A histidine on one of the target's helices marks this site, with small, mostly nonpolar side chains beside it and proline-bearing loops nearby. The target is an NADH:flavin oxidoreductase / NADH oxidase family protein from Actinomycetota, possibly a single domain of it.

Target sequence: MSAPDVFAPARLGPLTLRNRIIKAATFEHMAPGALVSDDLIEFHRAHAAGGVGMTTVAYCAVAPEGRTERNQIWMRPEALEGLRRLTEAVHAEGAAVSAQIGHAGPVANGKSNGLPALAPTATFSPLSMQRIRRATAADIERITKAHADAALMAAEAGFDLPADHQGQPAVVTRRGHRGGP

Starting minibinder: MIKIEGSKNFNALLYPIKGSDDYIKVIAFPPDVIKSDKDYEKRQKVLDKIIKEIGDPNLGSNYGIIQVFIVPKSKKLPDKIKKLLKKYDKLLD

This is the structural model for those sequences.
Amino acid sequence: MSAPDVFAPARLGPLTLRNRIIKAATFEHMAPGALVSDDLIEFHRAHAAGGVGMTTVAYCAVAPEGRTERNQIWMRPEALEGLRRLTEAVHAEGAAVSAQIGHAGPVANGKSNGLPALAPTATFSPLSMQRIRRATAADIERITKAHADAALMAAEAGFDLPADHQGQPAVVTRRGHRGGP
Amino acid sequence: MIKIEGSKNFNALLYPIKGSDDYIKVIAFPPDVIKSDKDYEKRQKVLDKIIKEIGDPNLGSNYGIIQVFIVPKSKKLPDKIKKLLKKYDKLLD
């Protein structure tokens, strides 16, 4: 077998990609009202039409206080139709699509969100220059369920895989491929 | 939803996905177990070891206390998770 070709099909876990080119998880700044916009859909559709194997939607916050700024997608029922439209547009161009979900915790943008960021301790992080409070037991229970709900919503909306836990794509541009997990 | 019991330091939850043979698996630290910023950093390192050992696809990042995975359904999965978490409880006890 010759050297791996980035344009050859590749597996990423249970998913087969048409090639090894993945659009990285980069915050697009295209979600006014924390909802999917037509601009966001077109951005990802265009990458798919350009031939990438997968594009990654990011950052998709699981709770409103976990956003890095107010115009970032918050994974909630009102977002589902827009997310479904996005995945359908990407799939129509022959690419896979993933979502990077999460909660920024202490580095969330409390001023932009109008909600305090959540930290594991009350004294955490003046680095954000944001209002911050310690997460209570109820907060942890809520955001734990919110992570599960966001993952279930991503599956329902047609996302193939969320980004890996590091938020980095499996990009193989020089030597070979990155296999599935 | 299935809650995996038996760990002092971890919550573990399995959520079925409609129409799928997979669970959403959540592993998290309860808030009451994190006592200081130093303890938080220690616990993040232990969680990183768990992530590396289990190898399941990790669906999302967080501020180091909640991790979300996809895992195939299995009758043995709850006991497998319980044993894994008891192993890592020893590093925190």

All structures and binding outcomes here are computed predictions, not measurements. The binder has 93 residues, so higher numbers always belong to the target.

At the start, the binder's strands lie against that helix, with Ile66 and Val68 meeting the histidine, His147. Binder residues Asp37, Tyr40, Leu59 and Tyr63 reach the surrounding loops. Each candidate is made from the best design so far, the reference, and compared with it.

Q: Up, down or flat: predicted binding with serine in place of Asp37 and isoleucine in place of Tyr40?

A: Far down. In the reference, both sit on the binder's first helix, where Asp37 hydrogen-bonds to Thr121 and Tyr40 rests against Pro120. The candidate has no reliable docked position. Serine may be too short for that bond, and isoleucine lacks the aromatic face that suits proline, but either loss could be responsible.

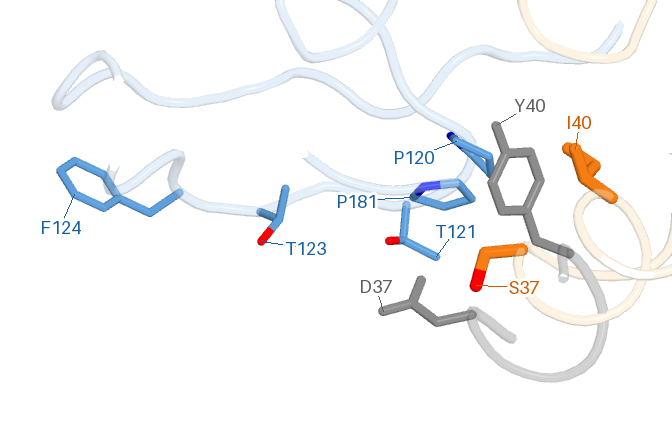
Serine in place of Asp37 and isoleucine in place of Tyr40, with old side chains gray, new ones orange, and target residues, including Pro120 and Thr121, blue. In every panel, a dashed line is a polar contact in that particular model; the text counts only contacts that most of the models share.

Q: Would threonine in place of Asp37 and lysine in place of Ile65 strengthen the binder's grip?

A: No, the predicted grip is much weaker, and no dependable complex emerges. Threonine removes the carboxylate available to Thr121. On the fourth strand, lysine puts a charge where Ile65 met the nonpolar Ile140, which is probably costly if it is shielded from water.

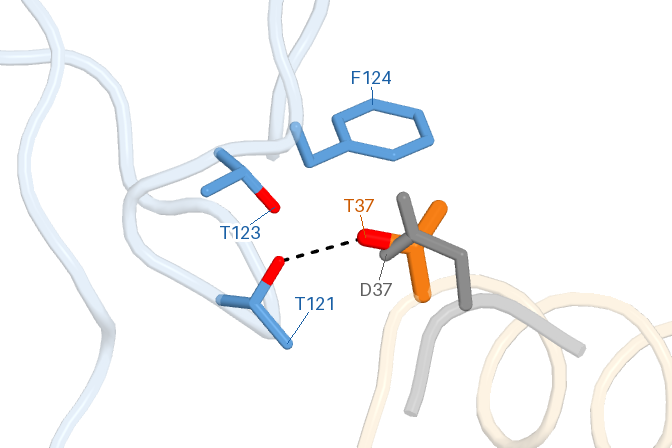
Threonine in place of Asp37, near target Thr121, Thr123 and Phe124.

Q: Does a candidate with isoleucine in place of Tyr15 and methionine in place of Pro57 gain or lose affinity?

A: It loses a great deal of predicted affinity, and its placement becomes uncertain. Tyr15, on the first strand, covers Ala148 in the reference, while loop residue Pro57 has no lasting contact. Isoleucine may fall short of the small alanine, and losing proline may loosen the loop.

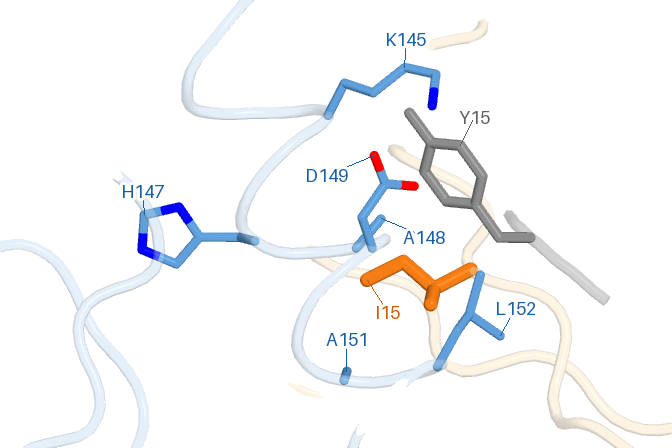
Isoleucine in place of Tyr15, overlaid on the reference pose near target Ala148 and Leu152.

Q: Do alanine in place of Ser61 and alanine in place of Leu84 improve or worsen binding?

A: They worsen predicted binding. Ser61, on the third strand, grazes the target around His103 and His147, whereas Leu84, on the second helix, has no steady contact. Neither alanine engages the target. The binder shifts, parting Leu59 from Pro162 and Tyr63 from Ala104 and Pro106. The smaller residue at 84 might disturb the binder's own packing.

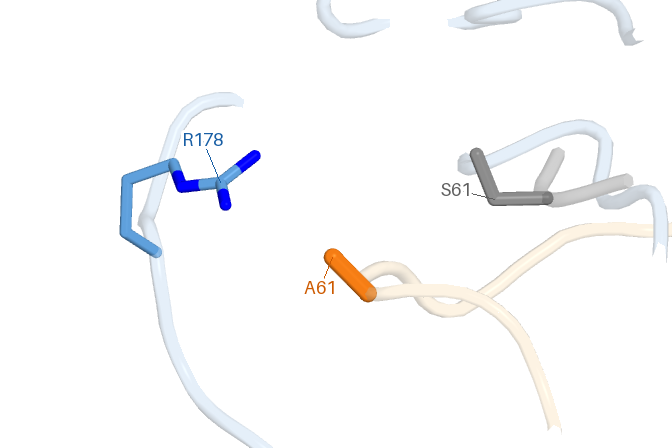
Alanine in place of Ser61, with the old binder overlaid on the new pose and target Arg178 drawn.

Q: Up, down or flat: modelled binding with proline in place of Asn58 and alanine in place of Ser61?

A: About flat. Loop residue Asn58 only brushes Asp164 and His165, while proline settles against His165 and their backbones form a hydrogen bond. Ala61 makes only glancing contact. Elsewhere, Tyr63 leaves Ala104 and Ile66 leaves Thr144, so gains and losses may cancel. The starting design remains the reference.

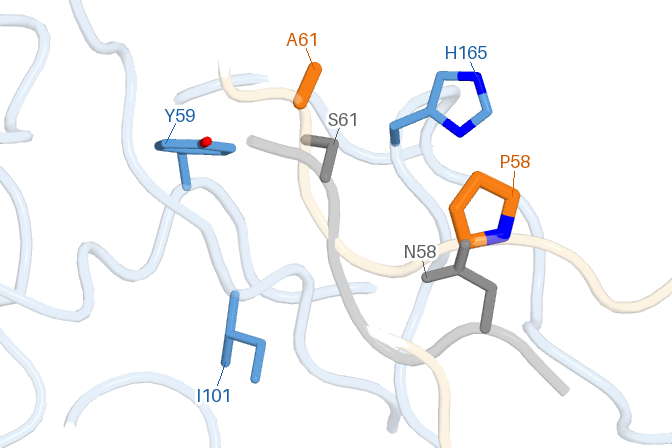
Proline in place of Asn58 and alanine in place of Ser61, near the target's Tyr59, Ile101 and His165.

Q: Would threonine in place of Leu13 and aspartate in place of Tyr15 tighten the binder's hold?

A: No, the computed hold weakens sharply, leaving no trustworthy pose. These first-strand residues face the target helix, Leu13 skimming Thr144 and Tyr15 covering Ala148. Short polar side chains probably suit this largely nonpolar surface poorly. Both replacements tried at 15 remove the ring, though neither comes alone.

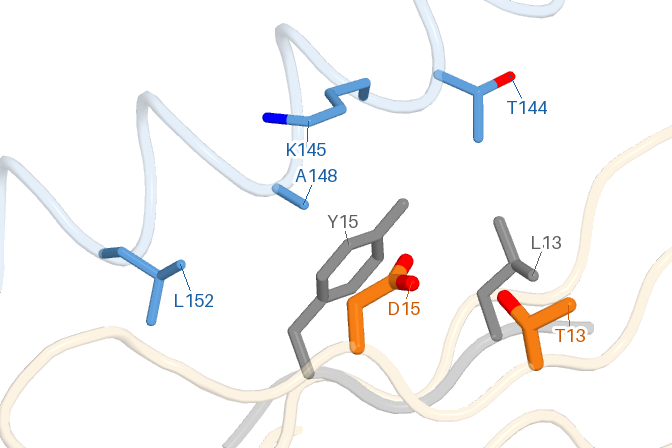
Threonine in place of Leu13 and aspartate in place of Tyr15, overlaid on the reference pose near target Thr144 and Ala148.

Q: With arginine in place of Val26 and histidine in place of Asn58, is affinity gained or lost?

A: Much of the predicted affinity is lost. Val26, on the second strand, fits against Thr144, where a long, charged arginine may lack room. Histidine adds bulk to a loop position with only faint contacts. Without a credible docked structure, neither new side chain's role is clear.

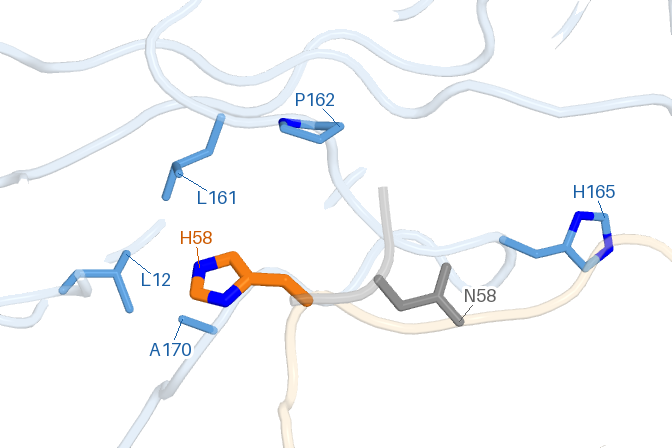
Histidine in place of Asn58, near target Pro162 and His165.

Q: Is binding better or worse with tyrosine in place of Leu59 and alanine in place of Ser61?

A: It is predicted to be far worse, with no settled binding mode. The binder's Leu59, on the third strand, makes nonpolar contact with Pro162, and tyrosine may be too large there. Ala61 also appears in the neutral candidate, which casts suspicion on tyrosine without isolating it.

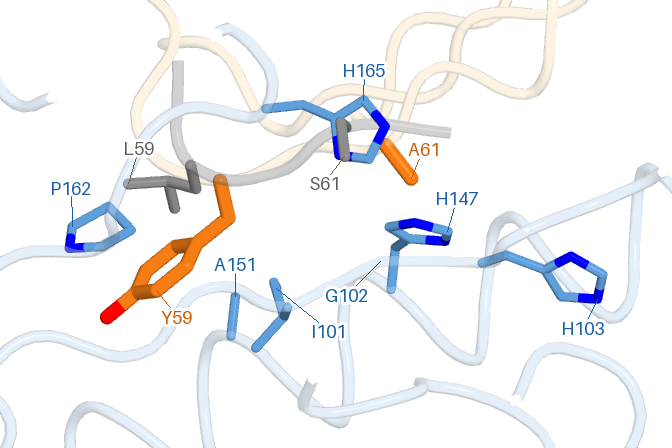
Tyrosine in place of Leu59 and alanine in place of Ser61, near target Ile101, His147 and Pro162.

Q: Up, down or flat: expected binding with glutamate in place of Asn58 and arginine in place of Tyr63?

A: Down. Tyr63 extends from a binder loop across Ala104, Gly105 and Pro106. In the candidate the binder moves, and neither new residue keeps a steady contact. A flat ring probably matches this stretch of small residues better than a flexible, charged chain.

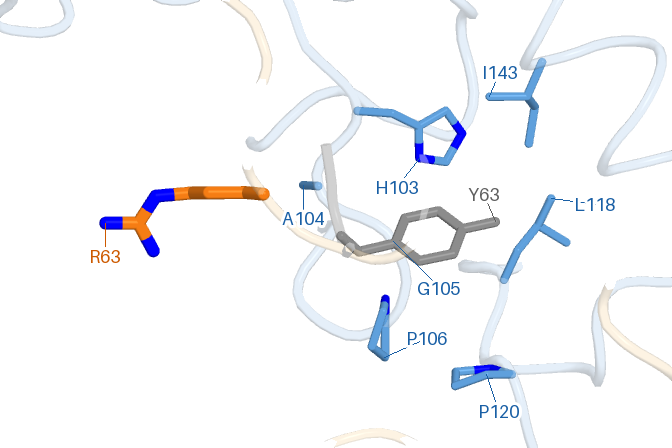
Arginine in place of Tyr63, near target Ala104, Gly105 and Pro106.

Q: Would glutamate in place of Asn58 and valine in place of Ile66 strengthen the grip?

A: Yes, predicted binding strengthens, and both substitutions enter the reference. Glu58 lightly brushes Pro162, Asp164 and His165. On the fourth strand, valine keeps isoleucine's contacts with Thr144 and His147 but gives up Ile143. The binder shifts: Leu59 trades Pro162 for Ile101, Val26 leaves Thr144, and Tyr63 leaves Ala104. A smaller side chain may let the strand seat differently, but the contacts alone do not explain the gain.

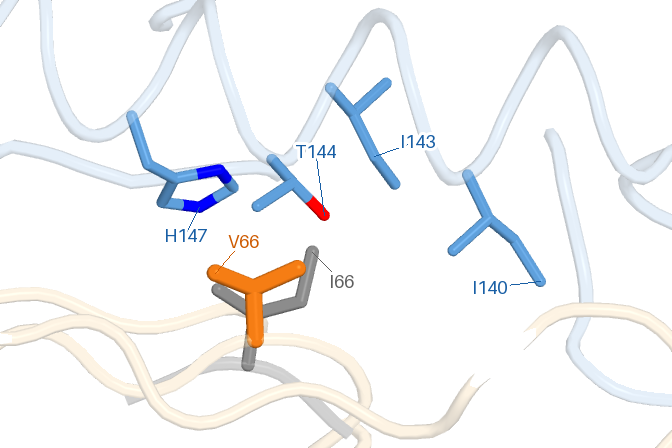
Valine in place of Ile66, near target Ile143, Thr144 and His147.

Q: Does the binder gain or lose affinity with valine in place of Phe29 and leucine in place of Glu58?

A: It loses heavily in the prediction and cannot be placed reliably. Both loop residues make only marginal contact in the reference, Phe29 with Ile140 and Glu58 around Asp164. Such light touches do not account for so large a drop.

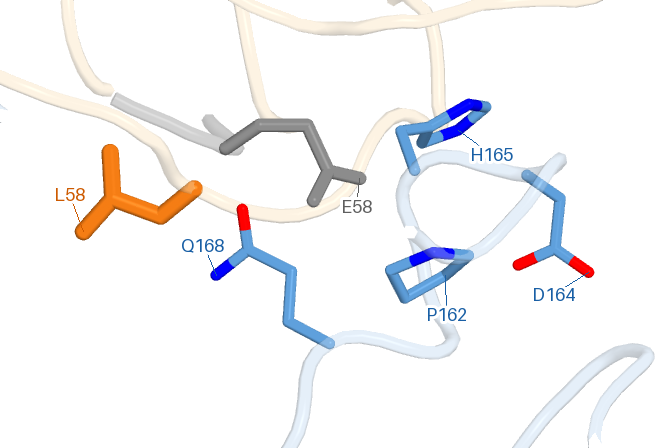
Leucine in place of Glu58, overlaid on the reference pose near target Pro162, Asp164 and His165.

Q: Do tyrosine in place of Asn62 and glutamate in place of Leu91 improve or worsen binding?

A: They improve modelled binding, and both are carried forward. Asn62, on the third strand, touches Ala104 and shares a backbone hydrogen bond with His103. Tyrosine nestles among His103, Gly105, Pro120, Ile140 and Ile143 and hydrogen-bonds to the backbone of Leu118. As the binder resettles, Tyr40 meets Thr121, Tyr63 regains Ala104, and the backbone of Ser61 bonds to His147. Position 91, on the second helix, has no steady contact before or after. A ring filling the space between the target's loops and helix is therefore the likelier cause, although it is not tested alone.

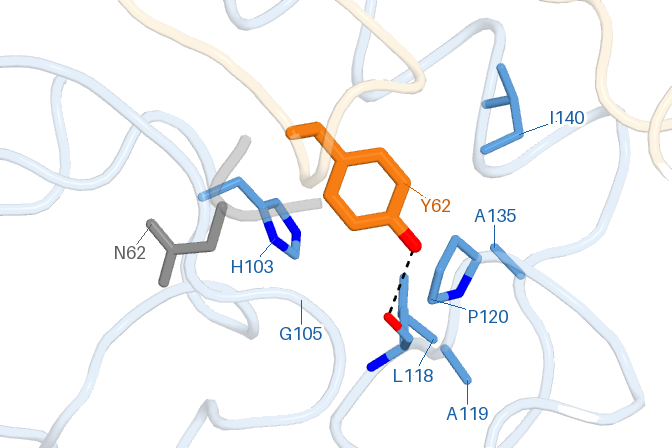
Tyrosine in place of Asn62, with the old binder overlaid on the new pose near target His103, Leu118, Pro120 and Ile140.

Q: Up, down or flat: computed binding with isoleucine in place of Pro31 and valine in place of Leu59?

A: Steeply down, with no convincing complex. In the current reference, Pro31 lies against Ala137 and Leu59 against Val171. Proline may hold its loop in a useful shape, and valine may lack leucine's reach.

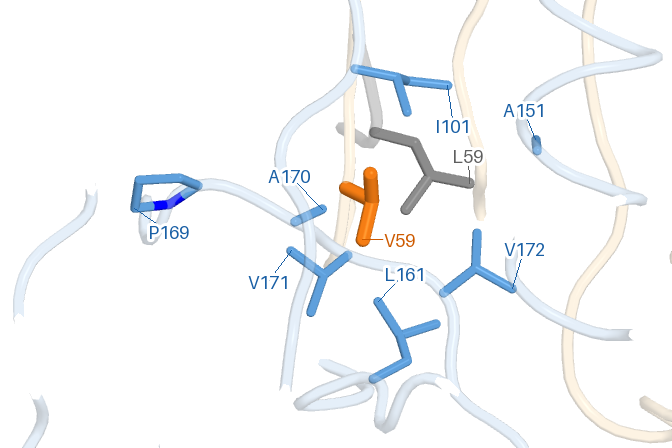
Valine in place of Leu59, overlaid on the reference pose near target Ile101, Ala151 and Val171.

Q: Would isoleucine in place of Pro57 and asparagine in place of Lys76 give a firmer grip?

A: Yes, the predicted grip is firmer, and this candidate becomes the reference. Pro57 now lies against Ala163, Asp164 and Ala170, whereas isoleucine meets Pro162. Loop position 76 has no lasting contact either way. A better nonpolar fit or a freer backbone at 57 could help, but so could removing lysine's charge.

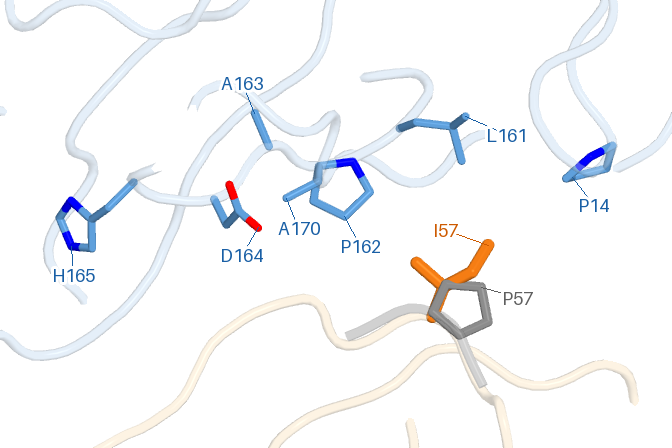
Isoleucine in place of Pro57, near target Pro162, Ala163, Asp164 and Ala170.

Q: Is affinity gained or lost with phenylalanine in place of Leu59 and asparagine in place of Gly60?

A: Predicted affinity falls greatly. Leu59 rests on Ile101 in this reference, while phenylalanine meets Ala151 and Pro162 instead. Where Gly60 only grazed the target, asparagine hydrogen-bonds to His147 and the backbone of Ile101. The binder shifts, and Tyr63 gains a bond to the backbone of Ala104 but leaves Phe124, while Ser61 loses its backbone bonds to His103 and His147. Added bulk seems to push the third strand out of position, at a cost the new bonds do not repay.

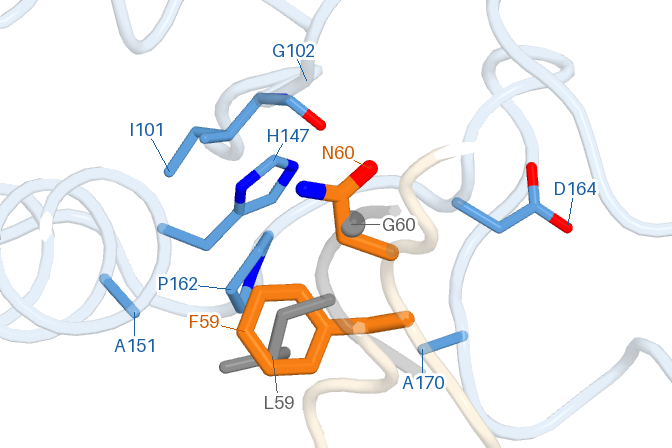
Phenylalanine in place of Leu59 and asparagine in place of Gly60, near target Ile101, His147, Ala151 and Pro162.

Q: Does binding improve or worsen with isoleucine in place of Leu59 and histidine in place of Val66?

A: Computed binding worsens severely. Isoleucine only skims Ile101 and Ala151, and histidine exchanges valine's snug fit against Thr144 and His147 for a hydrogen bond to Thr144. The binder moves on the helix: Val26 goes from Ala148 to Thr144, Ile24 goes from Leu152 to Ala148, and Ile17 takes over from Tyr15 at Leu152. Histidine's size or isoleucine's different branching could drive this.

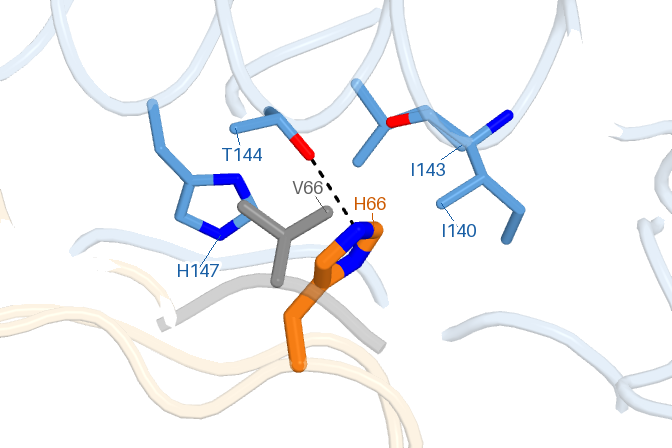
Histidine in place of Val66, near target Thr144 and His147.

The best design overall is thus the reference carrying Ile57, Glu58, Tyr62, Val66, Asn76 and Glu91. It is predicted to bind far better than the start, and its interface is modelled with confidence.

Final sequence: MIKIEGSKNFNALLYPIKGSDDYIKVIAFPPDVIKSDKDYEKRQKVLDKIIKEIGDIELGSYYGIVQVFIVPKSKNLPDKIKKLLKKYDKELD

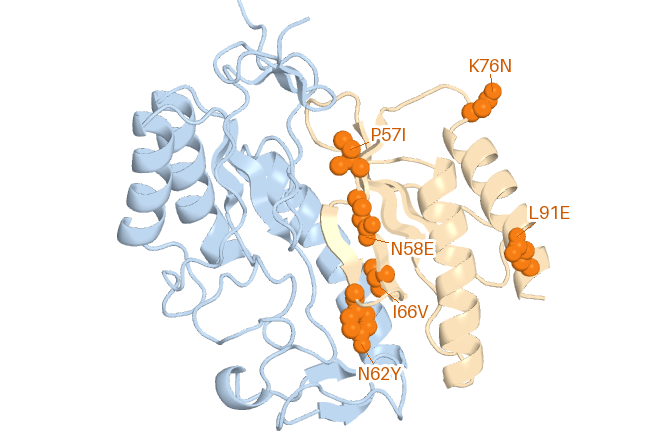
The whole final complex, with the target pale blue, the binder pale orange, and side chains that differ from the start as orange spheres.

For this target, the predictions favor a binder strand seated between the His103 loop and the His147 helix. That strand carries leucine at 59 against Ile101, glycine at 60, backbone hydrogen bonds from Ser61, and a tyrosine at 62 that reaches Ile143 and the backbone of Leu118. Aromatic rings are also favored at 63, 40 and 15, over Pro106, Pro120 and Ala148 respectively. Compact nonpolar residues suit the helix, namely Ile24, Val26, Pro31, Ile65, Val66 and Val68. Ile57 covers Pro162, and Asp37 supplies hydrogen bonds to Thr121 and Thr123.

The predictions disfavor candidates that remove those rings, put charges at 15, 26, 63 or 65, replace Leu59, or crowd positions 60 and 66, even when new hydrogen bonds appear. Because the substitutions come in pairs, each preference at a single position remains an inference.